Side-chain swaps in a nanobody against RelE

The target was the addiction module toxin RelE from Weissella confusa.

Target sequence: MEEQLTFPDGLKPVLPNVFLSRVTRFIADNDLKDISEDIYDELEAAVDFLAETNTLPPEYKLHLLVKQPWLGYLEFHLFDDILIIAKYNNRQNTFKFLWIKTHEELHDGNIE

Starting nanobody: DVQLQESGGGLVQAGGSLRLSCAASGSISDFFLMGWWRQAPGKEREFVARIFLRVHKKLADSVKGRFTISIDSAENTLALQMNRLKPEDTAVYYCFARNEDQYWGQGTQVTVSS

Computed backbone of the complex, before any changes:
């Protein structure tokens, strides 16, 4: 049995406008237009899993981040080097998508 | 609370076209998912088309090449352009939008005569 993060029933995925802008910029900045449809497909699949099952399948590798400046944020993998940074709010039971980054970008600590 | 209102339904002959619109009471940019579902008599509601993150479009196989989904930012509306309509497209068409919550419109009837 794999221990993975799960959340209470009624988990609400949230994708704010700033996240949408960050995805668009991320695709352009990393020259990823050739896989942009796959990125959006996988993002939508992740949203559906969170809403329907209150967790993500193990292949997404959802986990807590433990280093500054990301301490207290969640991370999961869309692909090998495409990561989603998120935040859970236990008062609202919301899973908020915040950033999309490569491992290098995550290690650089850029929170913009 | 959000209200969605569909318009543009009606009666059309097979091979004809219709354009559906869905107006939202708030800003349409607040939704990360918008789309159209339809329900024919005696059948379950079925997926037609949707836009994810205002850029990523998907259409049901049965309507690909015939229907187009788009957002009109100036009008603050979601649109469904329906071309080469078939009697099988006859249904009530519902607008759908999602942020933290899910919202449905009241539906607009589309009837395609042979």

Every structure here, and every gain or loss in binding, was computed rather than measured.

The first variant combined S29T, R50G and R54P in the binder (numbered sequentially along the chain). S29 had made a backbone hydrogen bond to target N17, R50 a salt bridge with target E44, and R54 contacts with target N17 and L20. What followed was a large predicted impairment. No reliable pose emerged, perhaps because glycine removed a charge or proline constrained CDR2.

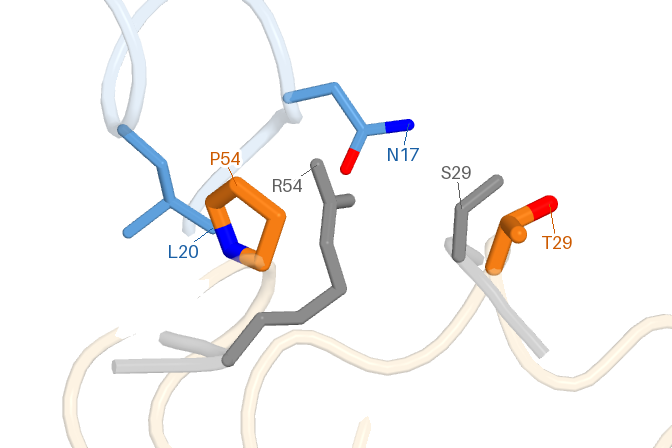
R54P and S29T near target N17 and L20, with old side chains gray, new ones orange and target residues blue. Throughout, dashed lines are the polar contacts of just the one model drawn; only those that persist from model to model count as bonds in the text.

Again from the start came R54Q and N99Q. R54 had hydrogen-bonded to target N17 and leaned on L20, while N99 grazed target P13. With these swaps, engagement was expected to improve, and the variant became the reference, the design on which further swaps were made. Both glutamines kept the old contacts, and binder K58 lost its salt bridge to target D41, so the contacts did not explain the gain.

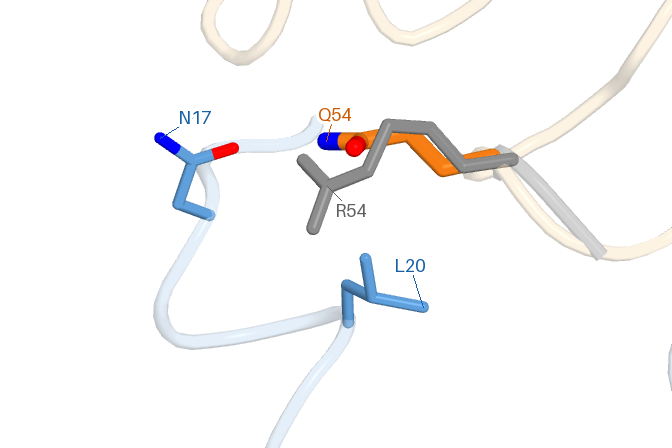
R54Q beside target N17 and L20.

F52H, L53Y and R98F came next. F52 had rested on target L15, L43, E44 and V47, L53 on target L15 and Y40, and R98 lightly on target P13 and A51. The binder ended up far worse in predicted binding and could not be placed with confidence. Polar rings may have suited this largely hydrophobic patch poorly.

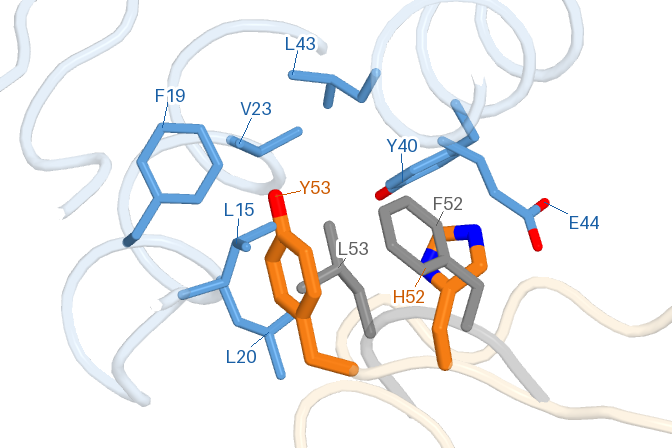
F52H and L53Y laid onto the earlier pose, near target L15, Y40 and L43.

L53I and D101M changed the leucine against target L15 and Y40 and the aspartate paired with target K12. The computed result was weaker binding. I53 touched target L20 and Y40 but left L15, binder Q54 came off target L20, and M101 found no steady partner. Either the shifted packing or the lost salt bridge could have been responsible.

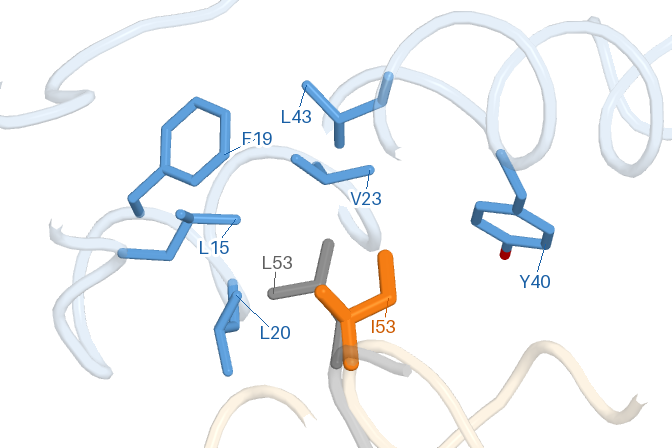
L53I among target L15, L20 and Y40.

S29E, F32L and F52Y altered the serine at target N17 and both phenylalanines on target L15 and V47. On taking these swaps, the binder was predicted to engage far less well. It had no dependable pose, though a smaller side chain and an added hydroxyl could both have disturbed the nonpolar packing.

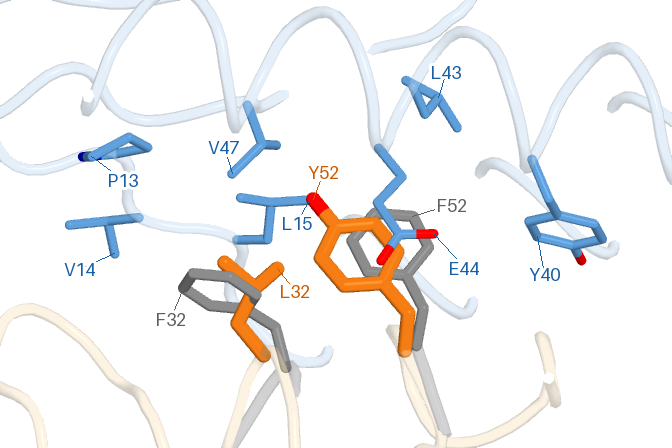
F52Y and F32L laid onto the earlier pose, near target L15, L43 and V47.

F52M, L53I and V55F replaced CDR2 residues that together covered target L15, Y40, L43, E44 and V47. Modelled binding ended up much worse, with no convincing placement. All the replacements were hydrophobic, which suggested that shape mattered here as well as greasiness.

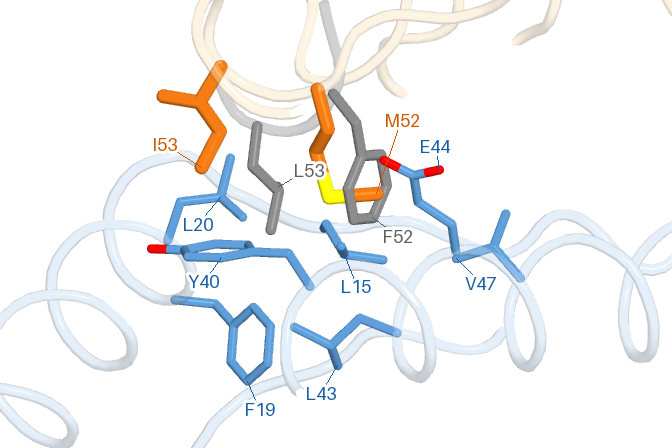
F52M and L53I near target L15, Y40 and L43.

The binder was then changed by S29D, H56N and R98W. S29 had bonded to target N17, H56 had touched target E37 and Y40 and bonded to D41, and R98 had skimmed target P13 and A51. Predicted binding improved, and this became the reference.

W98 now lay against target P13, V47 and A51. N56 kept target Y40 and D41, while D29 only brushed target N17. Elsewhere, binder F32 reached target P13, binder F52 reached target Y40, and binder Q99 hydrogen-bonded to the backbone of target L15. An indole plausibly suited that nonpolar patch better than a charged arginine, although no variant isolated it.

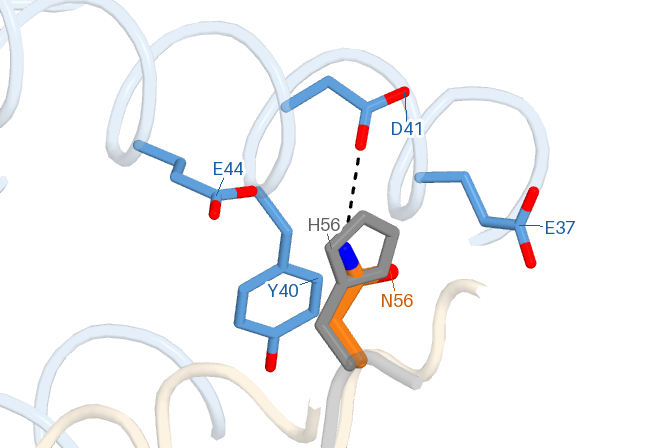
H56N beside target E37, Y40 and D41.

D29H, L53W and E100N followed. D29 had grazed target N17, and L53 had sat on target L15 and Y40. E100 had lain along target K12, V14 and T94, its backbone bonded to that of P13. With these swaps, engagement was expected to fall sharply. No trustworthy pose remained; tryptophan may have been too bulky at 53.

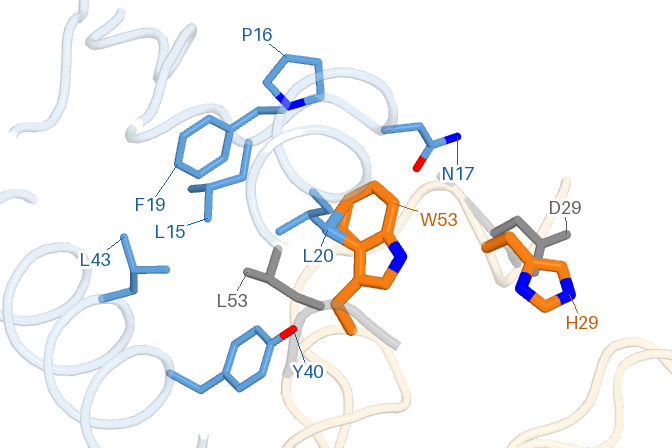
L53W and D29H near target L15, N17 and Y40.

D29N, F52Y and Q99V altered a glancing contact with target N17, the ring on target L15, Y40, L43 and E44, and the glutamine at target V14 and L15. The binder came out far worse in predicted binding, without a clear pose. The tyrosine hydroxyl was again a suspect, as was the short, branched valine.

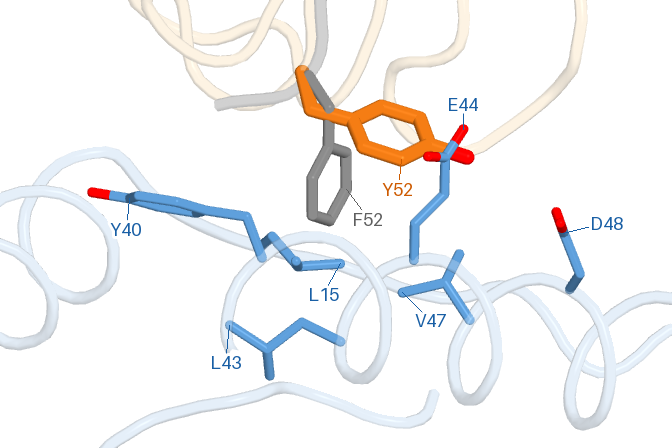
F52Y laid onto the earlier pose, among target L15, Y40, L43 and E44.

The next variant carried F32W, Q54L and V55E. F32 had covered target P13, L15 and V47, Q54 target N17 and L20, and V55 target Y40. A large computed impairment followed. W32 lost target V47, L54 kept target L20 but could not bond to N17, and E55 stayed on target Y40. Binder N56, Q99 and E100 also lost their hydrogen bonds to the target, suggesting that the whole interface had loosened.

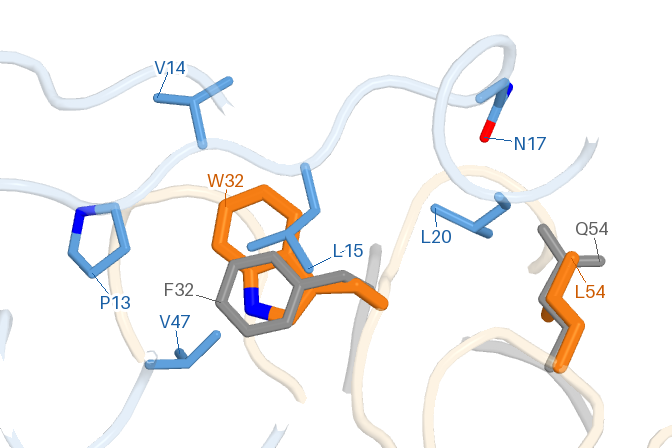
F32W and Q54L near target P13, L15, N17, L20 and V47.

D29K, F32I and R50N replaced the aspartate near target N17, the ring on target P13, L15 and V47, and the arginine paired with target E44. So altered, the binder was predicted to engage much more weakly, and its placement was uncertain. Losing either the ring or the salt bridge could have accounted for that.

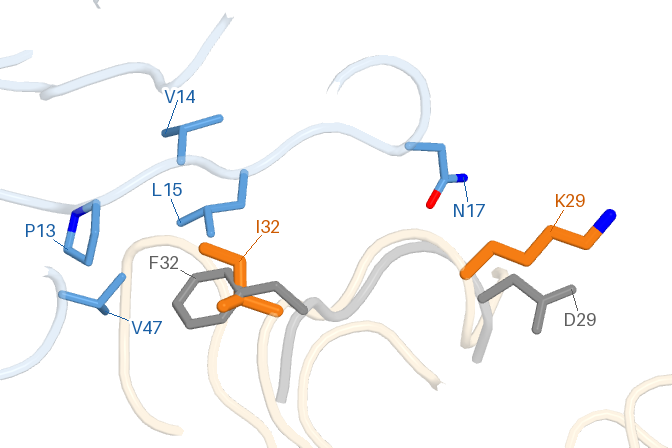
F32I and D29K laid onto the earlier pose, near target L15, N17 and V47.

As for F52K and E100R, the old residues had rested on the patch around target L15 and L43 and on the strand around target K12, respectively. Modelled binding ended up far worse, with no settled pose. Lysine probably put a charge among nonpolar groups, and arginine may have repelled target K12.

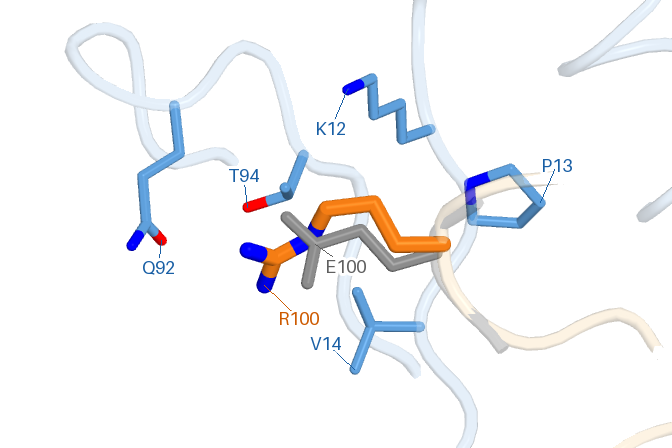
E100R laid onto the earlier pose, beside target K12, V14 and T94.

F52Y and E100Y put tyrosines at those same two contact sites. The predicted consequence was a steep loss of binding, again without a reliable pose. Even one added hydroxyl at 52 seemed hard to accommodate, though the accompanying swap left that unproven.

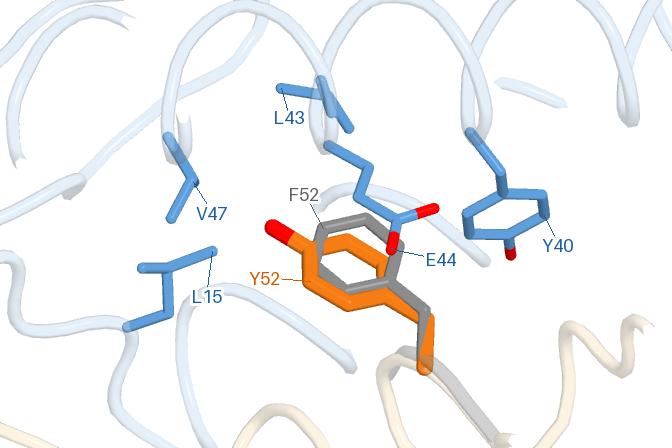
F52Y laid onto the earlier pose, near target L15, Y40 and V47.

L33D, F52Y and N56Y came together. L33 had grazed target E44, F52 had pressed against it and the nearby hydrophobic patch, and N56 had met target Y40 and D41. With these swaps, engagement was expected to be greatly impaired. No clear pose resulted; besides the extra bulk of the tyrosines, an aspartate near target E44 may have been repelled.

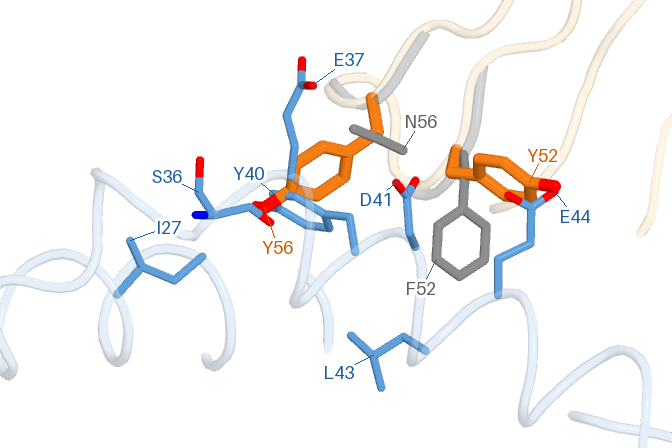
F52Y and N56Y laid onto the earlier pose, near target Y40, D41 and E44.

F32M, L33I and N56A changed the ring on target P13, L15 and V47, the leucine near target E44, and the amide bonded to target D41. The binder finished far worse in computed binding and could not be reliably positioned. Flexible methionine may have packed less well than a ring, and alanine offered no side-chain hydrogen bond.

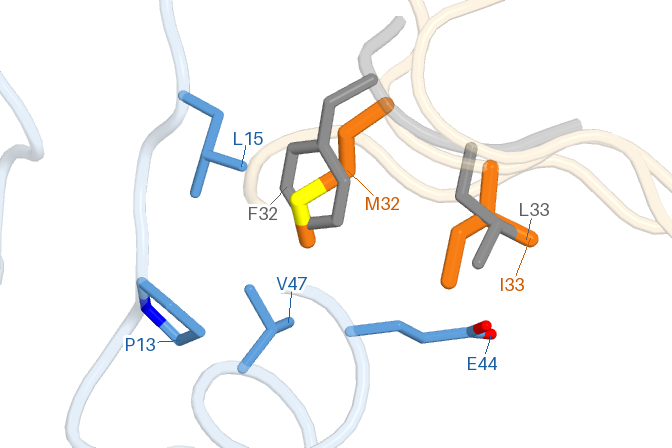
F32M and L33I near target P13, L15, E44 and V47.

D29Y, E100Y and D101W put aromatics in place of the aspartate near target N17 and both CDR3 acids on target K12. A large drop in predicted binding followed. Y29 made a backbone hydrogen bond to target N17, but Y100 kept only target V14 and T94, and W101 held nothing steadily. Binder F32 also lost target P13, and binder N56 its bond to target D41. The acids had probably helped anchor CDR3 along the target strand.

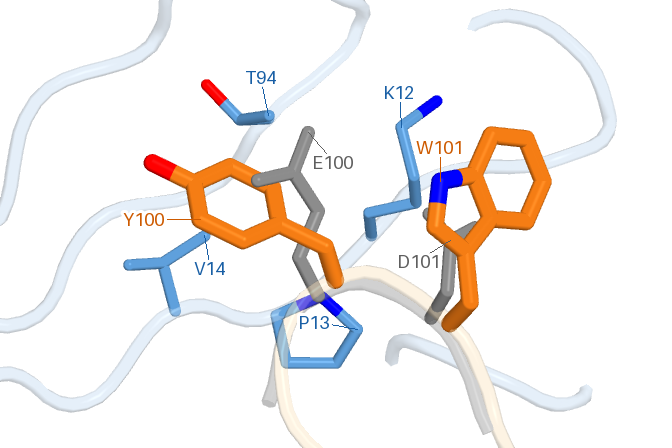
E100Y and D101W beside target K12, P13, V14 and T94.

Next were I28V, D29N and R50K. I28 had made no lasting contact, D29 had brushed target N17, and R50 had paired with target E44. With these swaps, engagement was predicted to strengthen, and the variant became the reference. The new residues behaved much like the old, with K50 keeping the salt bridge, while binder K58 gained one to target E37. Better charge pairing along that acidic helix may have helped, but no single swap could be credited.

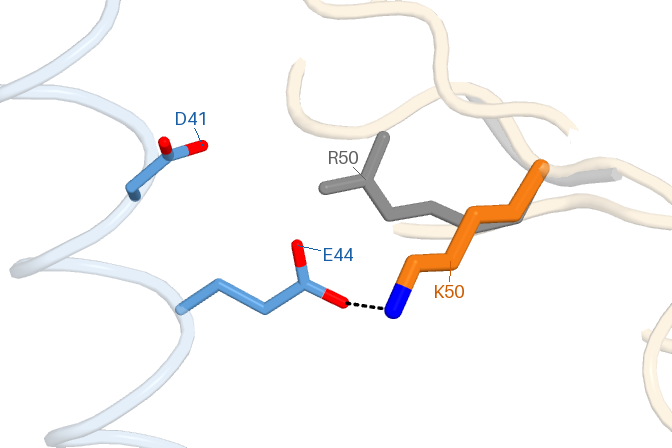
R50K beside target D41 and E44.

D30E, K50Q and D101S altered a slight contact with target N17 and the salt bridges to target E44 and K12. The binder ended up much worse in modelled binding. E30 and S101 had no stable partners, Q50 hydrogen-bonded to target E44, and binder K58 shifted from target E37 to E44. These new contacts apparently could not replace the lost charge pairs.

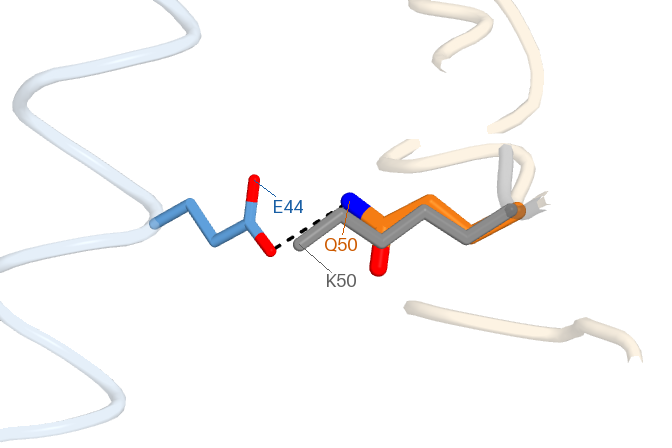
K50Q beside target E44.

F52K and N56R replaced the ring on target L15, Y40, L43 and E44 and the amide at target Y40 and D41. What followed was a severe predicted impairment, with no credible pose. Nearby target acids presumably could not compensate for putting lysine into a hydrophobic site.

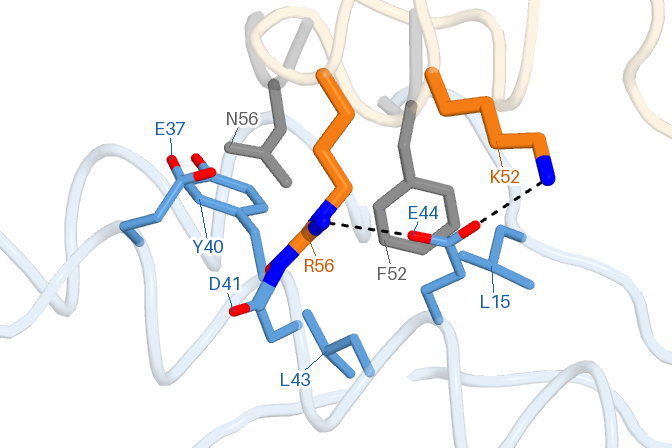
F52K and N56R near target L15, Y40, D41 and E44.

The best design overall carried I28V, S29N, R50K, R54Q, H56N, R98W and N99Q. It was predicted to bind far better than the start, with a confidently modelled interface.

Its sequence: DVQLQESGGGLVQAGGSLRLSCAASGSVNDFFLMGWWRQAPGKEREFVAKIFLQVNKKLADSVKGRFTISIDSAENTLALQMNRLKPEDTAVYYCFAWQEDQYWGQGTQVTVSS

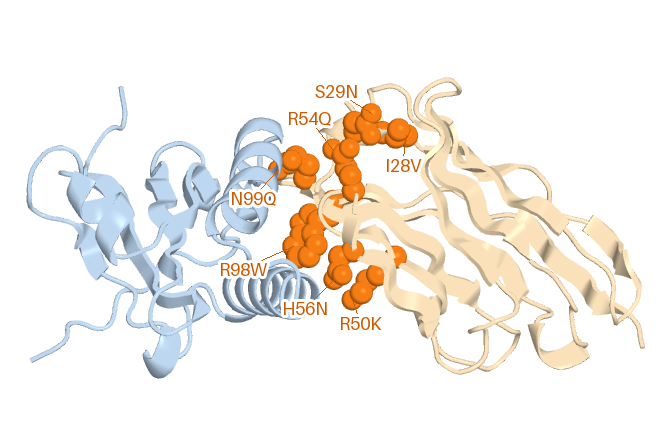
The whole complex, with the target pale blue, the binder pale orange and side chains that differ from the start as orange spheres.

The predictions favored a hydrophobic center, with binder F32, F52, L53 and V55 covering the surface around target L15, Y40, L43 and V47, and binder W98 extending it over target P13 and A51. Around that center they favored complementary charges: binder K50 and K58 facing target E44, E37 and D41, and binder E100 and D101 beside target K12. Amides at binder 54, 56 and 99 supplied hydrogen bonds to target N17, D41 and the L15 backbone, respectively, while serine, aspartate and asparagine were all accommodated at binder 29.

The changes to avoid in the binder were replacing F32 or F52, even with similar residues, reshaping L53, and removing the positive charge at 50 or the acids at 100 and 101. Every variant that did so was predicted to bind worse, although these swaps always came in combination and their separate costs remained an inference.